Biochemist: The target is a YchJ-like middle NTF2-like domain-containing protein from Oxalobacter.

Target sequence: MSKTEQKACPCGNPSYADCCQPYLEGKARPPDAVSLMRSRYTAYVLENEEYLRLTWAEENRPSGVIIEKKQPTKWIGLKILRDQEHEDRATVEFIASYKVNGRMQKLHEISRFVKEGSEWVYFDGTYF

Starting minibinder: NAYRVAAGMFAPLIMGLAESDSERDLRFLEKLVERRSKEDPRAGRDIVELSKEAIEEVRRRIAQ

Folding the sequences together gives this model.
């Protein structure tokens, strides 16, 4: 496997170029909630606040900083457990592994997604 | 118990800091509450609410 041909996607898929990169570069929008969730995870890894703001439900969108750089989170991995999509609503359940202050943690979240117009956006999450 | 919030990845950051026993992390959370208390959107309010809960936990841990 050659590094000069492809890079792995931070979200865990084999190819960044064939997974999240077109979405982060604005060349396409994610067609479903799973793709959106993966791309937002990758945006957190790459610290792309503009993409996170663009893909956040307007009514919930933060007015301030989205990524805290003075207390960084190091993302270790992502595992999607299940997803459901019905009309203009969807959920994605996942586990992400991360570090804060050198301490390993696991995030177990069910994220909700809705459509604004024709585009999926992040609404909120349930954390366990 | 489950938490439903629109805090994005501030939620895992705050949840991770809640396990701290350090004064530095406590001060960070207190400043986060102060800075984000002026936000109108739900994300800001949820960040503040989570941070207040984390502050209580860190205070407990510092006191042992």
């Amino acid at each position: 496997m050659s590094k000069t041909e492809q890079k792995a996607c931070p979200c865990g898929n084999p190819s960044y170029a064939d997974c999240c990169q077109p979405y982060l570069e604005g060349k396409a929008r994610p067609p479903d909630a799973v793709s959106l969730m993966r791309s937002r995870y990758t945006a957190y890894v790459l610290e792309n606040e503009e993409y996170l703001r663009l893909t956040w439900a307007e009514e919930n969108r933060p007015s301030g900083v989205i990524i805290e750089k003075k207390q960084p989170t190091k993302w270790i991995g992502l595992k999607i457990l299940r997803d459901q999509e019905h009309e203009d609503r969807a959920t994605v359940e996942f586990i992400a592994s991360y570090k804060v202050n050198g301490r390993m943690q696991k995030l177990h979240e069910i994220s909700r997604f809705v459509k604004e117009g024709s585009e999926w956006v992040y609404f909120d999450g349930t954390y366990f | 118990n489950a938490y439903r919030v629109a805090a994005g990845m501030f939620a895992p950051l705050i949840m991770g800091l809640a396990e701290s026993d350090s004064e530095r992390d406590l001060r960070f959370l207190e400043k986060l509450v102060e800075r984000r208390s002026k936000e109108d959107p739900r994300a800001g309010r949820d960040i503040v609410e989570l941070s207040k809960e984390a502050i209580e936990e860190v205070r407990r841990r510092i006191a042992q």

All structures and binding effects here are computed predictions, with no experimental measurements behind them.

What does M9F do in the binder's first helix?

Structural biologist: Predicted affinity rises, and this candidate becomes the template. Methionine lies against the target's Y44, W75 and L107. Phenylalanine keeps those contacts and the backbone hydrogen bond to Y44, and also reaches Y41 and F94. A rigid ring probably fills this largely aromatic pocket better than a flexible chain.

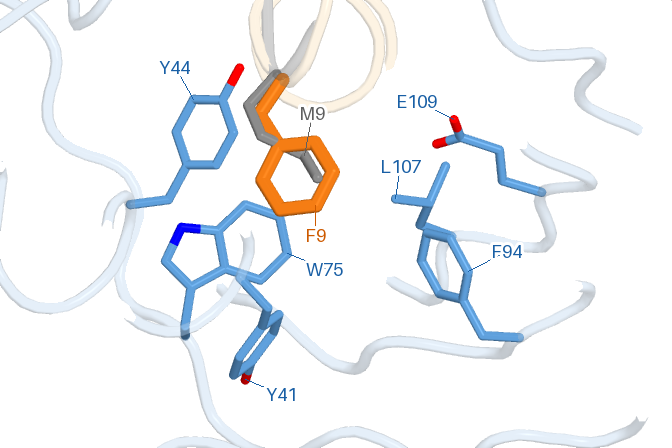
M9F beside target Y41, Y44, W75, F94 and L107, with the old side chain gray, the new one orange and target residues blue. Here and below, any dashes link polar atoms that lie close in one sampled model; the description keeps to bonds found in a majority of the models.

Biochemist: What about A2M+E19K, in the N-terminal loop and first helix?

Structural biologist: Predicted affinity falls sharply, and the binder docks differently. Position 2 loses the target's F128. E19 only grazed the target's R103 and Q105, whereas lysine forms a salt bridge with target E68, near the like-charged K70. Charge reversal may encourage the move, but neither substitution is isolated.

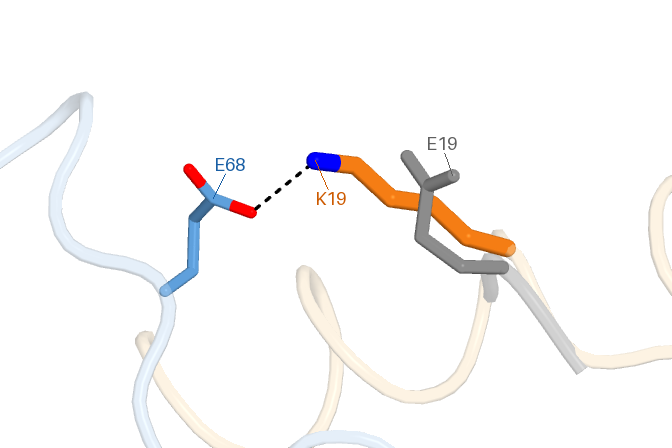
E19K near target E68, with the old binder overlaid on the new pose.

Biochemist: And A6H+R36Y, in that loop and the second helix?

Structural biologist: The pair is predicted to be very harmful. Alanine nestles against the target's N60 and D124, but histidine retains only D124. Position 36 still hydrogen-bonds to the target's V65 backbone. Other contacts disappear, including binder F9 with target Y41, so the added bulk may unsettle the fit.

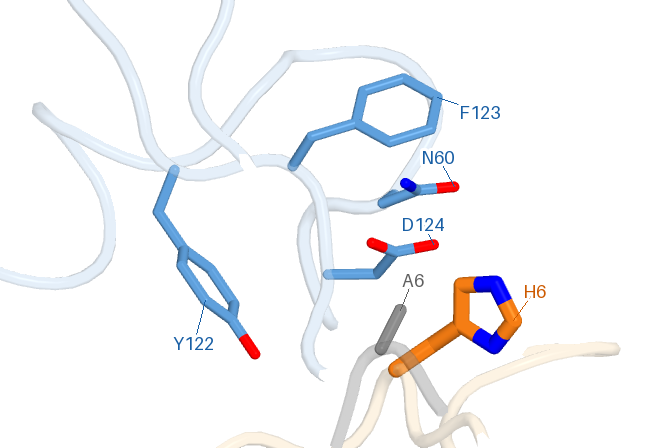
A6H among target N60, Y122, F123 and D124.

Biochemist: How does A6I fare alone?

Structural biologist: Predicted affinity falls steeply. Isoleucine makes no lasting target contact, and the binder's F9 and R42 lose their respective links to target Y41 and D124. I infer that the space by N60 and D124 suits alanine better than a branched side chain.

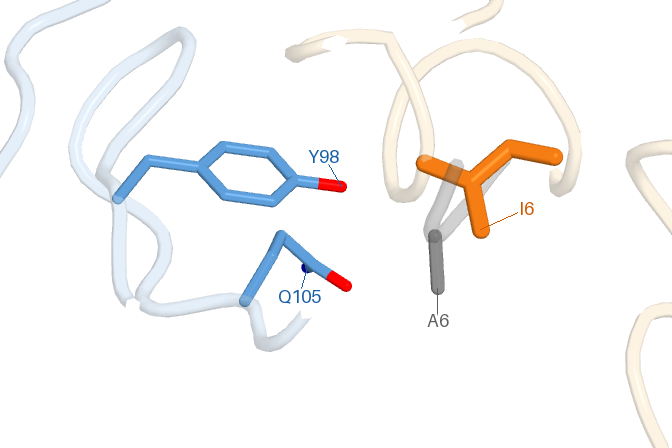
A6I with target Y98 and Q105, the old binder overlaid on the new pose.

Biochemist: What happens with L13S+L17I in the first helix?

Structural biologist: It is predicted to be very harmful. Both leucines rest on the target's Q71 and V100, and L13 also meets E68. Serine removes much of that nonpolar surface, a plausible cause, but the binder's placement is too uncertain to read new contacts.

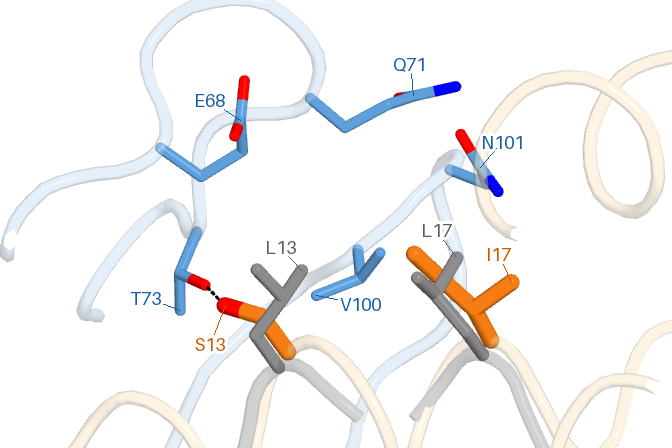
L13S+L17I near target E68, Q71 and V100.

Biochemist: And A43L, in the third helix?

Structural biologist: There is a large fall in predicted affinity. Both side chains touch the target's P62. The binder's D40 gains hydrogen bonds to target S63 and G64, while its A6 loses target D124. Leucine may shift the local fit, though these contacts don't explain so large a fall.

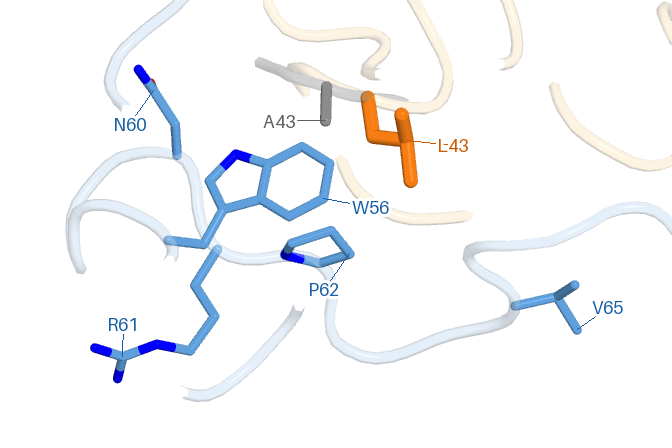
A43L beside target N60, R61 and P62.

Biochemist: What does M15F+P41N do?

Structural biologist: Predicted affinity rises, making this the new template. In the first helix, phenylalanine replaces methionine against the target's Y127, allowing ring-to-ring contact. In the loop before the third helix, proline merely touches target S63, while asparagine hydrogen-bonds to it. Binder E19 also settles against target R103. Either substitution could account for the gain.

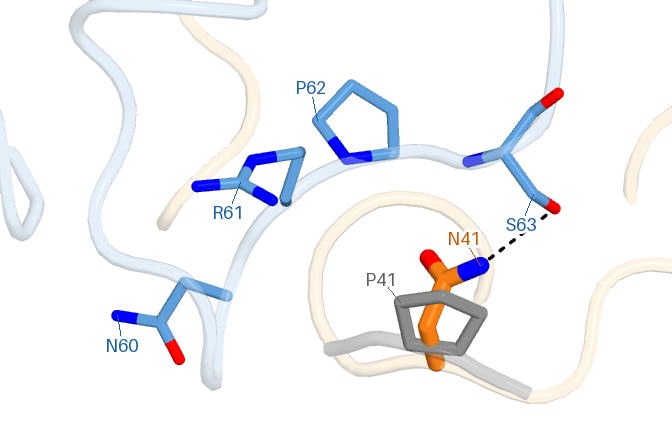
P41N beside target R61, P62 and S63.

Biochemist: How about G8L+F10Y, around the start of the first helix?

Structural biologist: Together they are predicted to be very harmful. Leucine touches the target's E109, G125 and Y127, but glycine's backbone hydrogen bond to Y122 goes. Tyrosine hydrogen-bonds to target E68 while losing phenylalanine's contact with I66. The binder's A11 and R42 also lose packing against target Y127 and D124, respectively. The new contacts apparently cannot repay the disturbance.

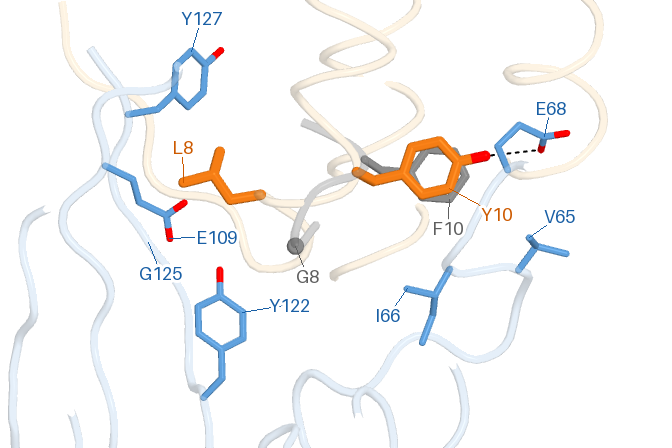
G8L+F10Y with target I66, E68, E109, Y122 and Y127.

Biochemist: And Y3R+F9P+R61K?

Structural biologist: Predicted affinity falls a long way, with the binder in another orientation. Position 3 loses its backbone pairing with the target's Y127. Proline at 9 touches target W75 and Y98 but gives up the rest of the aromatic pocket, and it cannot donate a backbone hydrogen bond. That makes it my main suspect, though it isn't isolated. Binder position 61, in the third helix, has no persistent target contact either way.

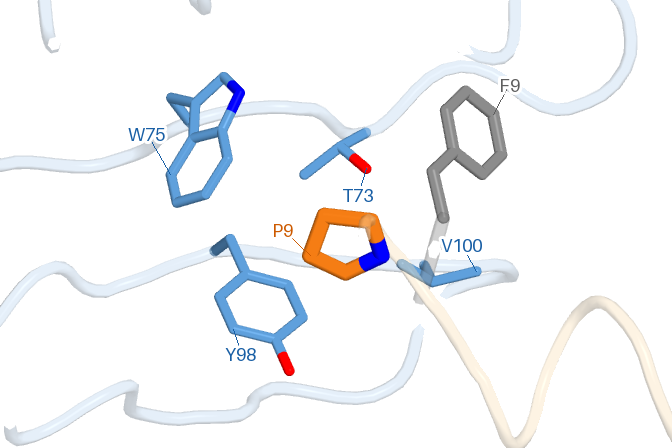
F9P near target W75 and Y98, with the old binder overlaid on the new pose.

Biochemist: What comes of A6I+F10M?

Structural biologist: This candidate is predicted to be harmful. Position 6 keeps the target's N60 but loses D124, and position 10 keeps E68 but loses I66. The hydrogen bond from binder G8 to target Y122 also goes. This fits the earlier hint that position 6 needs to stay small, though methionine may contribute.

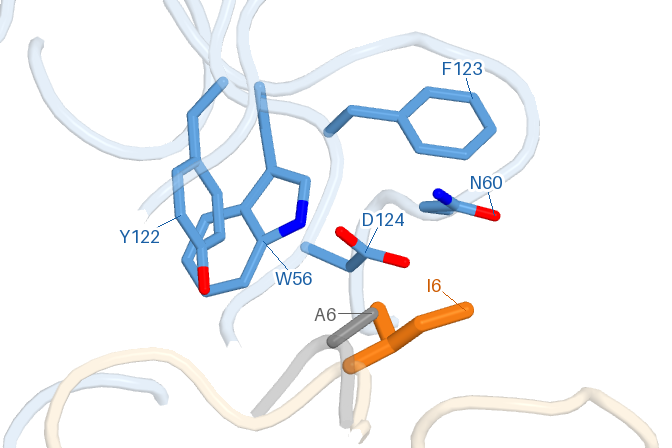
A6I beside target N60, Y122 and D124.

Biochemist: And P12L+N41L?

Structural biologist: Predicted affinity falls heavily, and the binding arrangement changes. In the first helix, proline fits against the target's W75, Y98 and L107, with a backbone hydrogen bond to Y98. Leucine sits by I67 and E68 instead. Position 41 trades its hydrogen bond to target S63 for contact with F128. Proline's compact ring may help seat the helix, but either substitution could be responsible.

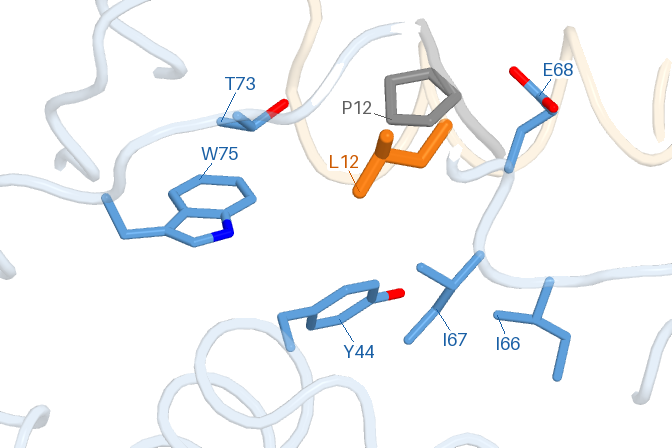
P12L near target I67, E68 and W75, with the old binder overlaid on the new pose.

Biochemist: What about A6I+F10V+E39A?

Structural biologist: The combination is predicted to be very harmful, and no reliable placement emerges to show new contacts. Besides enlarging position 6 and shrinking position 10, it removes a second-helix glutamate that hydrogen-bonds to the target's S63 and G64. A6I alone was already costly on an earlier template.

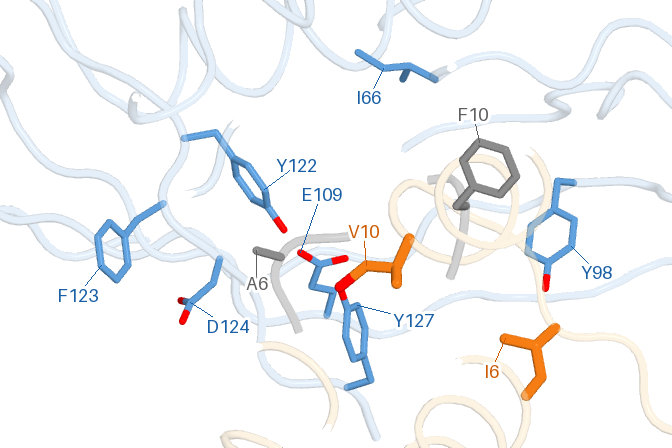
A6I+F10V with target I66, Y122 and D124.

Biochemist: How does Y3K+R4W+R36K fare?

Structural biologist: Predicted affinity rises, and all three enter the template. Binder R4 touches the target's D124 but lies close to the like-charged R112. Tryptophan removes that likely repulsion and spreads across I110, R112, D124, G125 and T126. Position 3 switches its backbone hydrogen bond from target Y127 to T126, while K36 keeps the bond to V65 but loses contact with G64. Tryptophan offers the clearest rationale, although the gain belongs to the set.

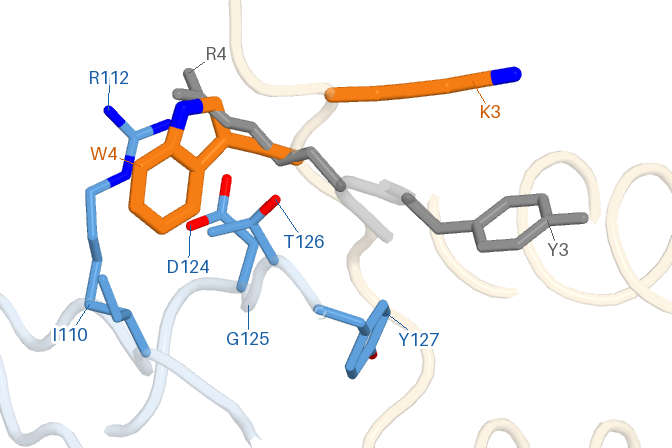
Y3K+R4W along target I110, R112, D124, G125 and T126.

Biochemist: And F10V+L17I?

Structural biologist: It is predicted to be harmless, with no clear gain, so the template stays. Phenylalanine rests on the target's V65 and I66, whereas valine just brushes I66. Isoleucine keeps target Q71 but loses V100. New hydrogen bonds, including binder E19 to target Q105, may compensate. This tolerance points toward L13S as the costlier part of L13S+L17I, though the templates differ.

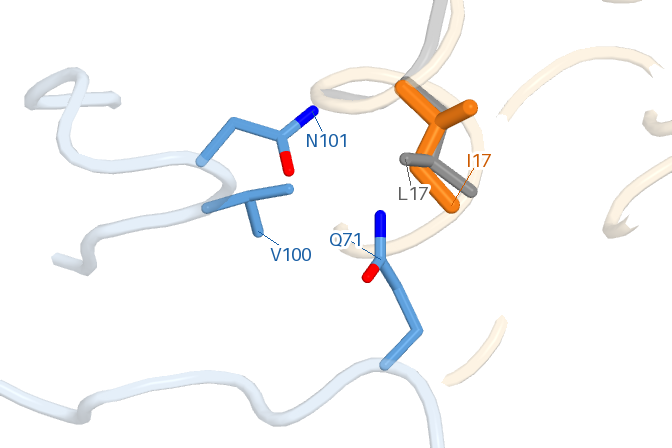
L17I near target Q71, V100 and N101.

Biochemist: What does A2V do?

Structural biologist: Predicted affinity is essentially unchanged, and it is not carried forward. Valine firms up alanine's glancing contact with the target's T126, but a little extra packing near the chain's end seems to matter little.

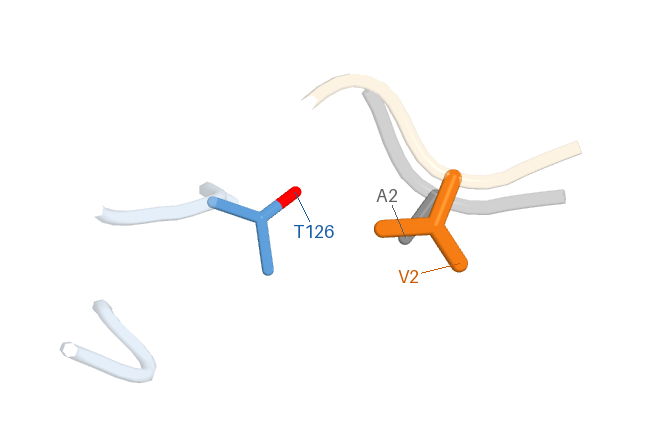
A2V beside target T126.

Biochemist: And F15A+F28W?

Structural biologist: Predicted affinity falls sharply. Alanine cannot maintain phenylalanine's contacts with the target's L107 and Y127, while tryptophan in the second helix still meets E68 and Q71. The binder's K3, W4 and G8 also lose contacts. Removing the ring at 15 is the likelier cause, but tryptophan's bulk cannot be excluded.

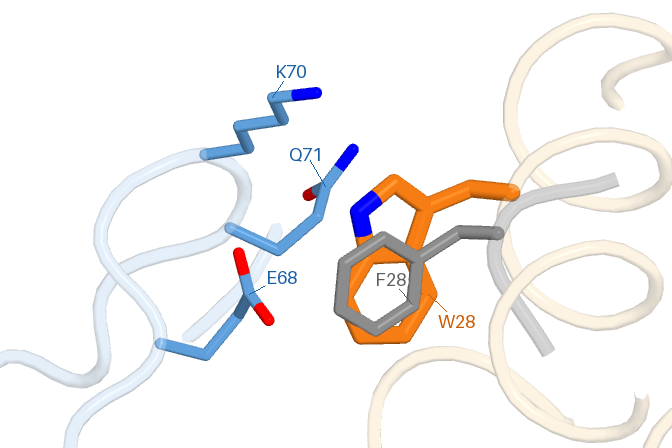
F28W beside target E68, K70 and Q71.

Biochemist: Which design comes out best overall?

Structural biologist: The template carrying Y3K+R4W+M9F+M15F+R36K+P41N. Its interface is confidently modelled, and its predicted affinity is far above the starting design's.

Final sequence: NAKWVAAGFFAPLIFGLAESDSERDLRFLEKLVERKSKEDNRAGRDIVELSKEAIEEVRRRIAQ

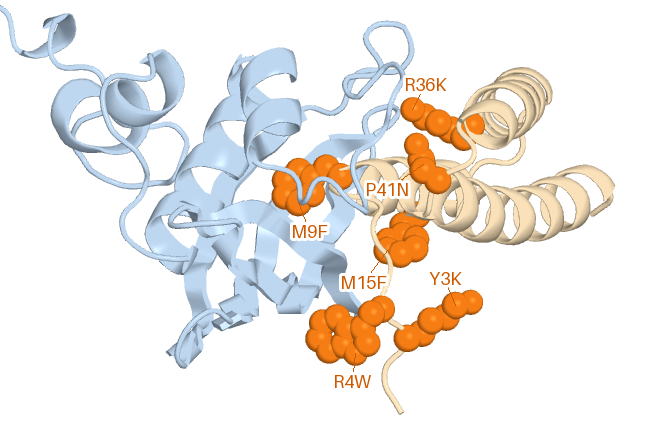
The final complex, with the target pale blue, the binder pale orange and side chains differing from the start as orange spheres.

Biochemist: So what does this target want from a binder?

Structural biologist: The predictions favor phenylalanine at binder position 9, in the pocket formed by target Y41, Y44, W75, F94 and L107. That is the one gain traced to a single substitution. With less certainty, they favor a broad aromatic at 4 over the target's I110 and R112, and another ring at 15 against L107 and Y127. They also support keeping proline at 12, leucine at 13, and hydrogen-bonding side chains at 39 and 41 facing the target loop from R61 to G64.

Binder positions 6 and 43, and possibly 8, look best kept small, while 2, 10 and 17 tolerate some nonpolar alternatives. The predictions argue against crowding those small positions, stripping the rings from 9 or 15, and accepting a new contact at the expense of the surrounding fit.